The target is a SiaC family regulatory phosphoprotein domain-containing protein from Gammaproteobacteria.

Target sequence: MDERLYIPATPDTPEVDFHFAQRHLSLRGESYPESAVHFYHDILQRTRAFLQGLKEDRVRVTIELKYFNSSSTKMLFNLVECLNQATADGNHILLEWLHDPEDDTLLEFGQELAEDFPDLDLRLIPTQSA

Starting antibody Fv, with VH and VL each numbered sequentially: VH: EVQLVQSGAEVKKPGESLKISCKGSGYSGIFFGYGWVRQMPGKGLEWMGMINHFTGDTYYSEKFKVQVTISADKSISTAYLQWSSLKASDTAMYYCARLSLRRSLAIDYWGQGTLVTVSS VL: DIVMTQTPLSLSVTPGQPASISCRSSQSLDDGFGYNALHWYLQKPGQSPQLLIYEASNRYSGVPDRFSGSGSGTDFTLKISRVEAEDVGVYYCMQDLVEPVTFGQGTKVEIK

Predicted structure:
């Protein structure tokens, strides 16, 4: 079934819940897989194929990570680059970039992504503290 | 324009410590972080390791893993390479490298190099 | 570690003639998206290295079009269509697909 890509969270990898038919893609949790290339490869391939097939569509993407490691940094950048390309192709991609107000790593990465991709509808959203 | 300016040449004795720096300026656009490359006299380029400037995580080639420490101070856009105890075999040119995100981890900017000479 | 093997290690070229440098990796450098994590650098005498080609075939900004890169998987080639005096130096390939990053041993290009 290609309507949904679901990968449950583990202590080291995020929950992946990509509802392609519903145009809602989410990553939630922590990302420090032993091999980021291996974990993200299929995710990125399927997402790229989905985005390339869009025609003036609207897609909501939610990134809620508590932590990410160095190898995940490249994979997250590649994901956002795909979203930017889909925006350039005439779609409206809403990227919700959630960040912990007590940890500025995600905020700073999201800020630099927003500067690098000014046409992408990237929104920096602080999470509520517990 | 992006520039990487390294600290000046060093002449040291075996057993001494050393910390050399690489200050970046003129940054526009996202990048991964900084790397360090060694070139021994008359030899080729050797990868030493890198630091992710978002997370602060460091990655070393096995050869250098216990030999050096890579660090950065994001507030002043500066990366560092540090030895606790130099050896004569550490005599080399050391380049800092800016690592791309858009072009894999291609090194799109290089520092001018810091010559380190270690002799008794 | 991925071993990067360059051939030849030294090349003496008459000005205006073509040059070709091979780089072979011990493992495929295909990133799964159609790109190869293979880059070429030139270190001119007395200078820092400079990026020429990224991702096997893309010329970096300001690099003359006489430089071209090709190849995929494990076999890559850098070509200079007509060597000029300013092209003298040592050429290195580099991979970043698998940590640690590794360089080839270098190819010295000289004018005959």
């Amino acid at each position: 079934m290609d309507e949904r890509l679901y990968i449950p969270a583990t202590p080291d990898t995020p929950e992946v819940d990509f509802h392609f038919a519903q145009r809602h893609l989410s990553l939630r949790g922590e990302s420090y897989p032993e091999s980021a290339v291996h974990f993200y490869h299929d995710i990125l391939q399927r997402t790229r194929a989905f985005l390339q097939g869009l025609k003036e569509d609207r897609v909501r993407v939610t990134i809620e990570l508590k932590y990410f490691n160095s190898s995940s940094t490249k994979m997250l950048f590649n994901l956002v680059e795909c979203l930017n390309q889909a925006t350039a192709d005439g779609n409206h991609i809403l990227l919700e970039w959630l960040h912990d107000p007590e940890d500025d790593t995600l905020l700073e990465f999201g800020q630099e992504l927003a500067e690098d991709f000014p046409d992408l509808d990237l929104r920096l959203i602080p999470t509520q503290s517990a | 324009e992006v520039q990487l300016v390294q600290s000046g040449a060093e002449v040291k004795k075996p057993g001494e410590s050393l910390k050399i720096s690489c200050k970046g300026s003129g940054y526009s656009g996202i990048f991964f972080g900084y790397g360090w490359v060694r070139q021994m006299p008359g030899k080729g380029l050797e990868w030493m390791g890198m630091i992710n400037h978002f997370t602060g995580d460091t990655y070393y080639s096995e050869k250098f893993k216990v030999q050096v420490t890579i660090s950065a101070d994001k507030s002043i856009s500066t990366a560092y390479l540090q030895w606790s105890s130099l050896k004569a075999s550490d005599t080399a040119m050391y380049y800092c490298a800016r690592l791309s995100l858009r072009r894999s981890l291609a090194i799109d900017y290089w520092g001018q190099g810091t010559l380190v000479t270690v002799s008794s | 570690d991925i071993v990067m093997t360059q051939t030849p290690l030294s090349l003496s070229v008459t000005p205006g003639q073509p040059a070709s440098i091979s780089c072979r990796s011990s493992q495929s450098l295909d990133d799964g998206f159609g790109y190869n994590a293979l880059h070429w650098y030139l270190q001119k005498p007395g200078q820092s290295p400079q990026l020429l080609i990224y991702e096997a075939s893309n010329r970096y900004s300001g690099v003359p079009d006489r430089f071209s890169g090709s190849g995929s998987g494990t076999d890559f080639t850098l070509k200079i269509s007509r060597v000029e005096a300013e092209d003298v130096g040592v050429y290195y390939c580099m991979q970043d697909l698998v940590e640690p990053v590794t360089f080839g041993q270098g190819t010295k290009v000289e004018i005959k």

All structures and outcomes here come from computed predictions, not from measurement.

## Mutant 1: VL G32S

The starting design is our first reference, the best design so far. In CDR-L1, VL G32 hydrogen-bonds through its backbone to target H41. Relative to the reference, G32S makes the antibody a better predicted binder, and the swap is kept.

The serine only grazes target H41, L44, Q45 and M75, but neighboring VL F33 leaves target H41 for R48 and N78. The benefit may come from resettling the loop.

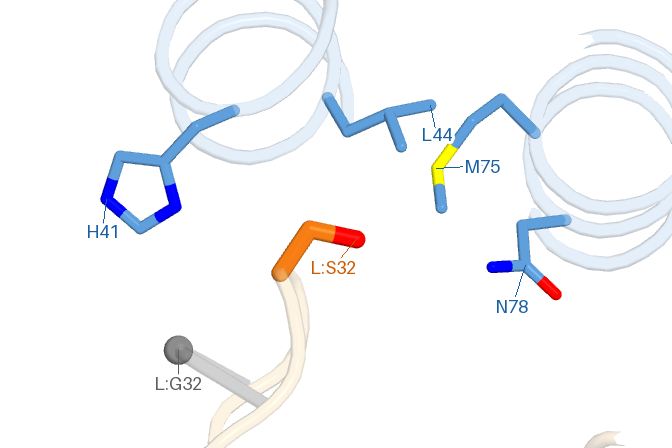
VL G32S, with the old residue gray, the new one orange, and target H41, L44, M75 and N78 blue. Dashes in these pictures mark polar contacts in a single prediction; the text counts only contacts that most of the models share.

## Mutant 2: VH I30K and VL F33W

VH I30, in CDR-H1, lies against target F77, F109, E112, L113 and D116, while VL F33 contacts target L44, R48, N78 and C82. With I30K and F33W, the mutant is predicted to bind far more weakly than the reference, so both are dropped.

No reliable pose emerges. Burying a charge or enlarging the ring could each be responsible.

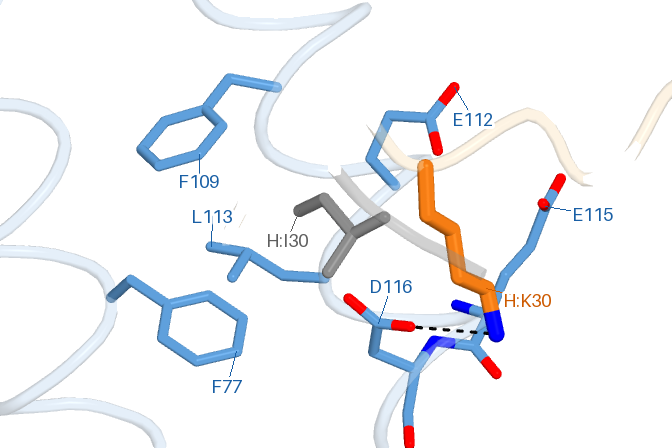
VH I30K near target F77, F109, E112, L113 and D116.

## Mutant 3: VH N52V

In CDR-H2, VH N52 hydrogen-bonds to target S70 and T73. Computationally, N52V compares unfavorably with the reference and is discarded.

Valine touches target S70, but its side chain cannot hydrogen-bond. New bonds to that serine from VH T55 and D57 apparently fail to compensate.

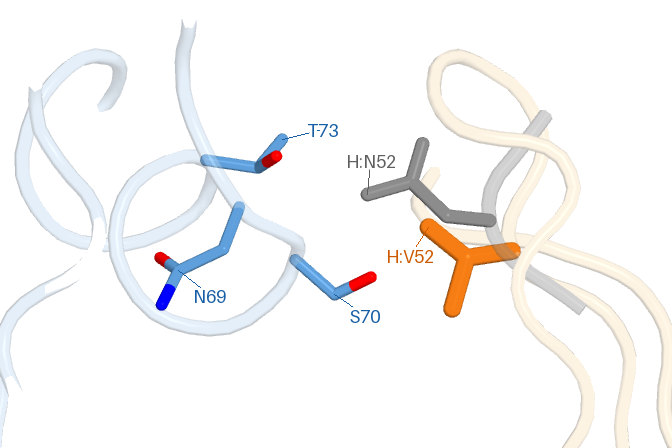
VH N52V beside target N69, S70 and T73.

## Mutant 4: VH N52F and VL S32G

VH N52F replaces the same asparagine, while VL S32G removes the serine near target H41 and L44. As modeled, the pair appears to impair binding severely, and the reference stands.

The phenylalanine rests on target S70, and the glycine backbone bonds to target Q45. The pose shifts, pulling VH I30 off target F77 and L113. Either swap may contribute.

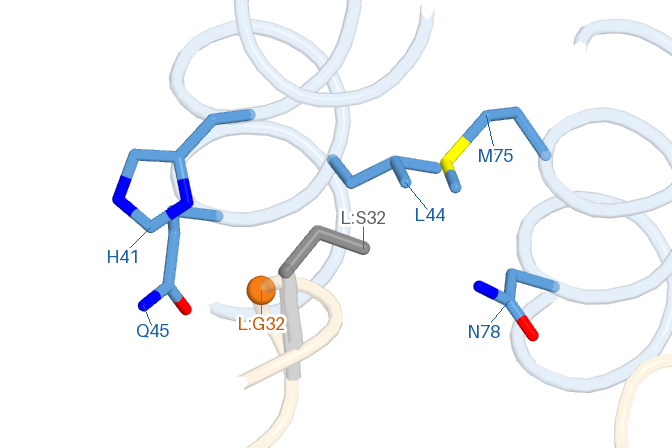
VL S32G with target H41, L44, Q45, M75 and N78.

## Mutant 5: VH L101M

VH L101, in CDR-H3, sits against target T73, K74 and F77. L101M yields a poorer predicted binder than the reference and is set aside.

Methionine keeps target K74 and F77 but trades T73 for F109. Branched leucine probably fits this patch better than a longer, flexible chain.

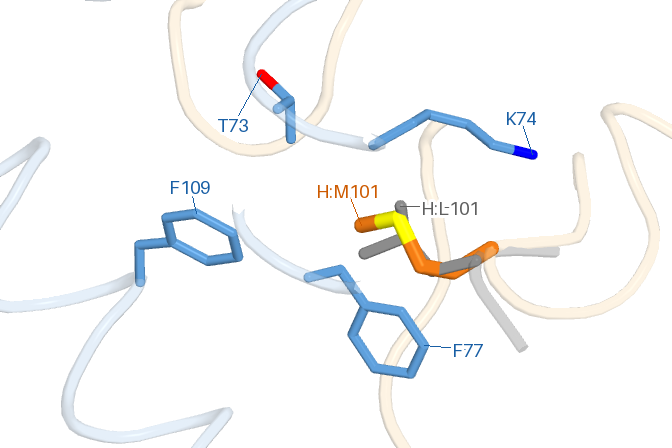
VH L101M among target T73, K74, F77 and F109.

## Mutant 6: VH H53R

In CDR-H2, VH H53 hydrogen-bonds to target E112. The H53R mutant is predicted to bind more strongly and becomes the reference.

Arginine forms a salt bridge with that glutamate, and its dependable positive charge likely explains the gain. VL D96 also gains a salt bridge to target K74.

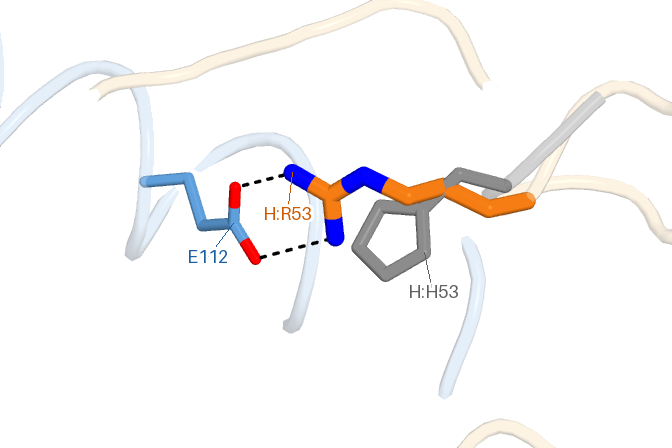
VH H53R beside target E112.

## Mutant 7: VH R53I

R53I puts a hydrophobic side chain where VH R53 pairs with target E112. Its computed binding compares unfavorably with the reference, so arginine stays.

Isoleucine finds no lasting target contact, supporting the idea that the charge pair matters.

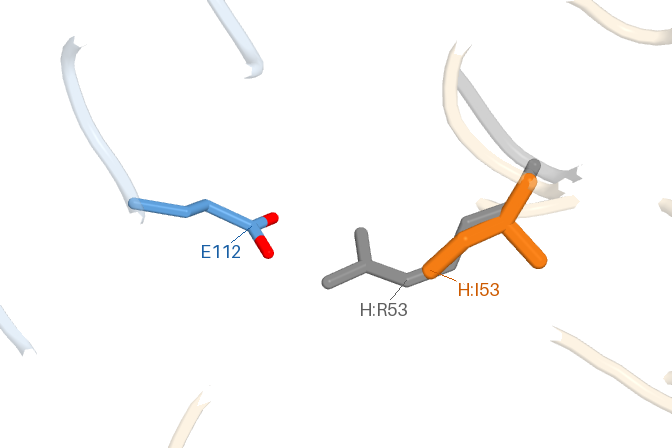
VH R53I near target E112.

## Mutant 8: VH F32L and VL D30V

VH F32, in CDR-H1, touches target S70 and T73, whereas VL D30, in CDR-L1, has no stable contact. Modeled together, F32L and D30V appear to enhance binding, and both enter the reference.

Leucine settles against target T73 and K74, while valine remains without a steady partner. VH R103 gains a salt bridge to target E81, and VH R102 leaves target F117. The smaller leucine may fit better, but neither swap can be credited alone.

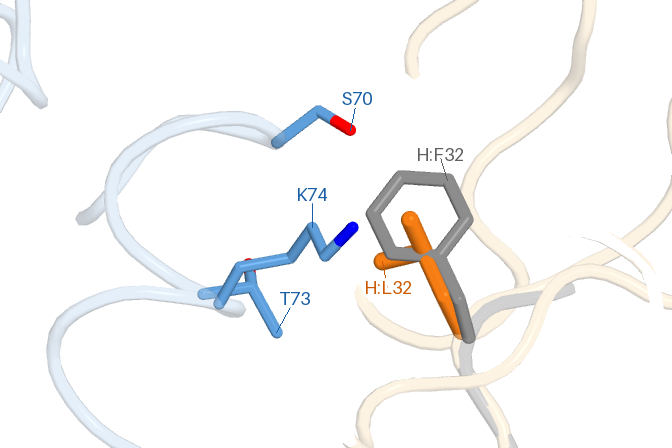
VH F32L with target S70, T73 and K74.

## Mutant 9: VL L97S

VL L97, in CDR-L3, only brushes target V37. L97S gives an equivalent predicted binder, leaving the reference unchanged.

Serine's contact is just as faint, suggesting a peripheral position. The bridge from VH R103 to target E81 disappears at no evident cost.

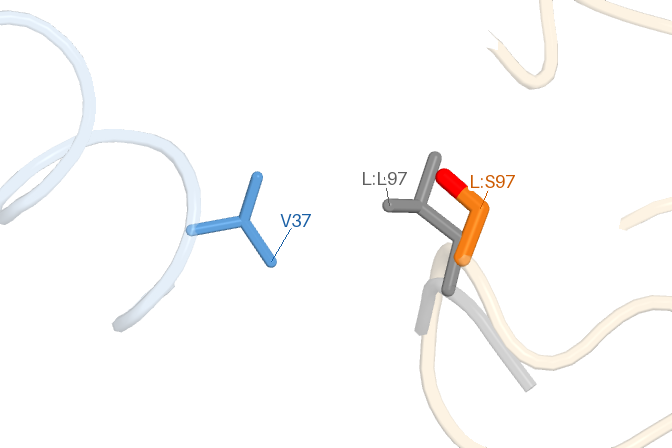
VL L97S near target V37.

## Mutant 10: VH T55K and VL S32E

VH T55, in CDR-H2, rests on target F68. VL S32 now hydrogen-bonds to target H41 and nestles against it and L44. With T55K and S32E, predicted binding is much weaker than the reference's, and neither is kept.

Lysine contacts target Y67 instead. Glutamate retains contact with target H41 and bonds to Q45 and N78, but leaves L44. Both swaps may disturb a close fit, though this mutant cannot separate their effects.

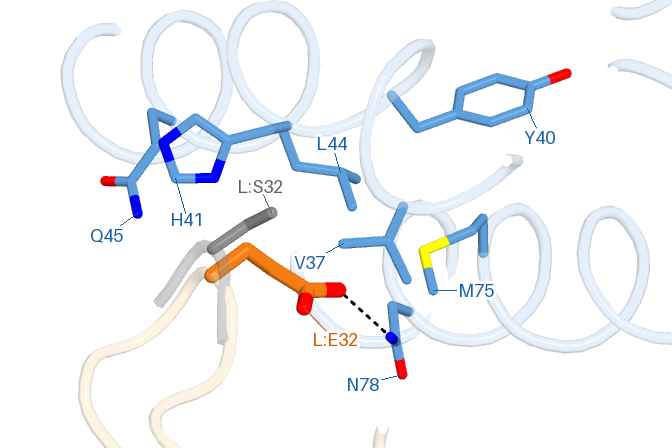
VL S32E among target V37, H41, L44, Q45 and N78.

## Mutant 11: VH R102K

VH R102, in CDR-H3, lies on target F77 and forms salt bridges with E81 and D116. Computationally, R102K binds comparably to the reference, which keeps its arginine.

Lysine only skims target F77 and D116. The contacts do not explain why losing the bridges costs so little; positive charge nearby may suffice.

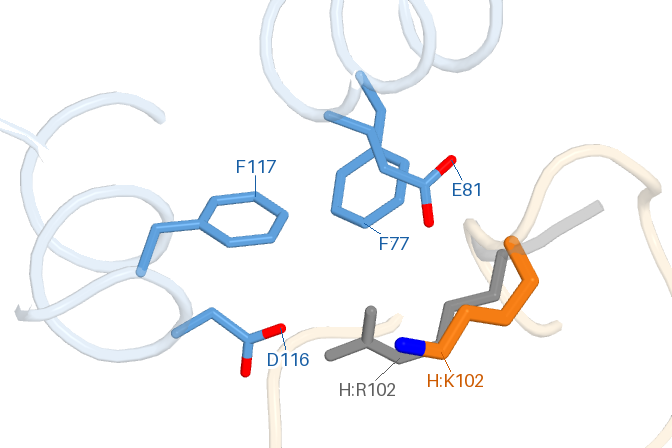
VH R102K with target F77, E81, D116 and F117.

## Mutant 12: VL F33L

VL F33 presses against target L44, R48, N78 and C82, with a backbone hydrogen bond to R48. In the model, F33L appears to leave binding essentially unaffected, and it is not adopted.

Leucine preserves all these contacts, so the patch seems to need hydrophobic bulk without requiring a ring.

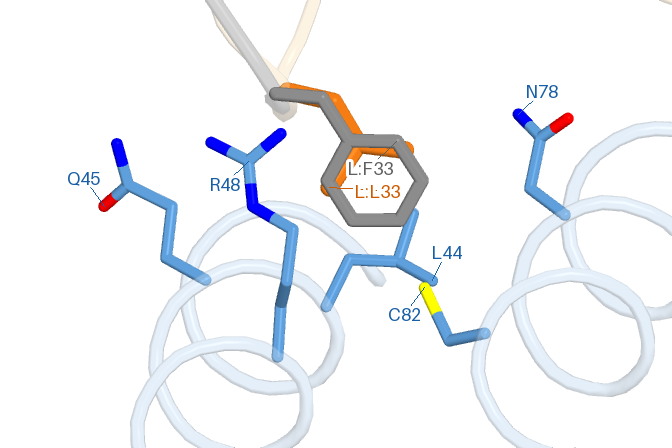
VL F33L against target L44, R48, N78 and C82.

## Mutant 13: VL S32E

Now S32E alone replaces the VL serine that contacts target H41 and L44. It makes a poorer predicted binder than the reference, so serine stays.

Glutamate lies against target V37 and H41, while VL F33 loses target N78, C82 and its bond to R48. The longer, charged chain probably displaces the loop. The larger loss in mutant 10 suggests that VH T55K adds harm there.

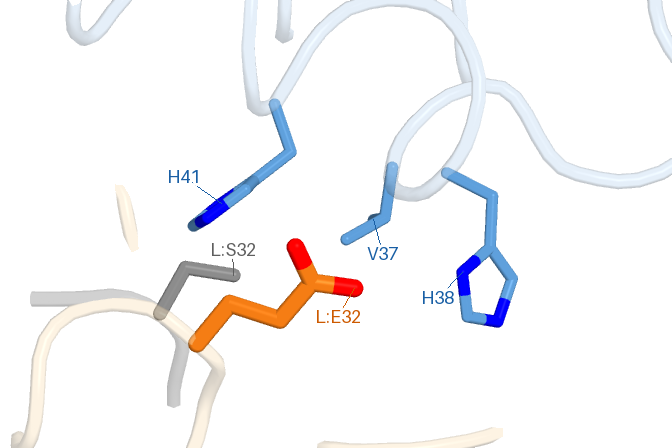
VL S32E near target V37, H38 and H41, with the old binder laid onto the new pose.

## Mutant 14: VH F54R

VH F54, in CDR-H2, covers target E108, F109 and E112 along a helix. The F54R mutant is predicted to bind far more weakly than the reference and is rejected.

Arginine pairs with neither glutamate, instead reaching target F68, T73, T105 and F109, while VH N52 loses its bond to target T73. Despite the nearby acids, this spot seems to favor aromatic packing.

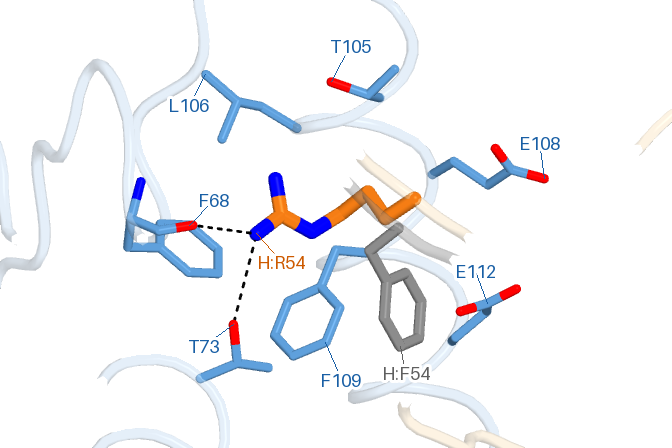
VH F54R among target F68, T73, T105, E108, F109 and E112.

## Mutant 15: VH S100R

VH S100, in CDR-H3, makes only glancing contact with target K74. Computed binding for S100R compares very unfavorably with the reference, which is retained.

Arginine gains no stable target contact, and VL D96 loses its salt bridge to target K74. Added bulk and positive charge plausibly disrupt that pairing.

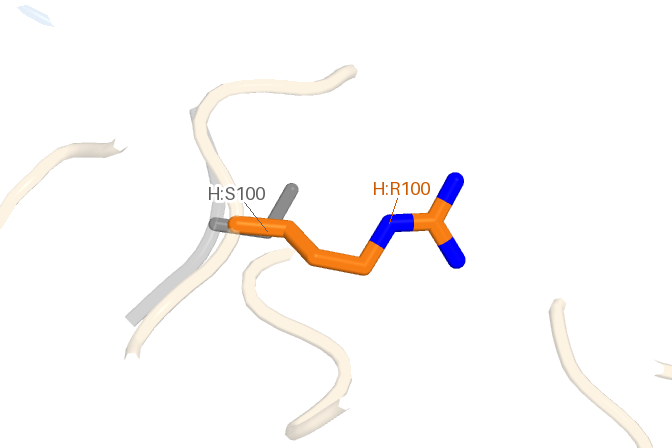
VH S100R, with no target residue close enough to draw.

## What the predictions favor

The best design is mutant 8, carrying VH F32L and H53R with VL D30V and G32S. It is predicted to bind far better than the start, with a confidently modeled interface.

Final sequence: VH: EVQLVQSGAEVKKPGESLKISCKGSGYSGIFLGYGWVRQMPGKGLEWMGMINRFTGDTYYSEKFKVQVTISADKSISTAYLQWSSLKASDTAMYYCARLSLRRSLAIDYWGQGTLVTVSS VL: DIVMTQTPLSLSVTPGQPASISCRSSQSLVDSFGYNALHWYLQKPGQSPQLLIYEASNRYSGVPDRFSGSGSGTDFTLKISRVEAEDVGVYYCMQDLVEPVTFGQGTKVEIK

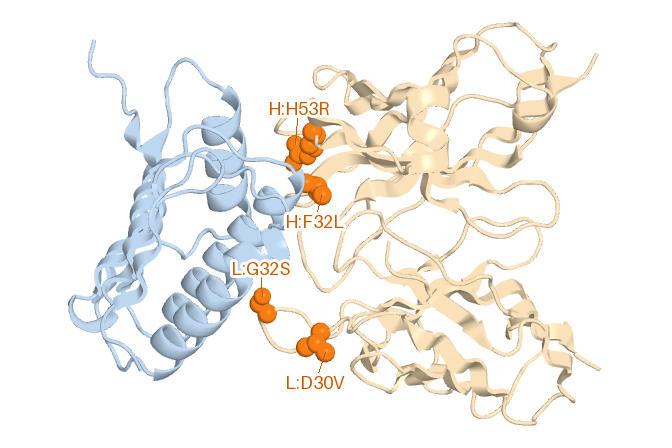
The final complex, with the target pale blue, the binder pale orange and side chains changed from the start as orange spheres.

The predictions favor hydrophobic side chains at VH I30, L32, F54 and L101, covering the target's helical surface around T73, F77, F109 and L113. Polar partners complete it: VH N52 bonds to target S70 and T73, VH R53 pairs with target E112, and VL D96 with target K74. Near target H41 and L44, they favor a small serine at VL 32 beside phenylalanine or leucine at VL 33. VL 97 tolerates serine, and VH 102 tolerates lysine.

They disfavor hydrophobic replacements at VH 52 and 53, methionine at VH 101, glutamate at VL 32, and arginine at VH 54 or 100. Added charge appears most useful where it reaches a partner without disturbing its neighbors.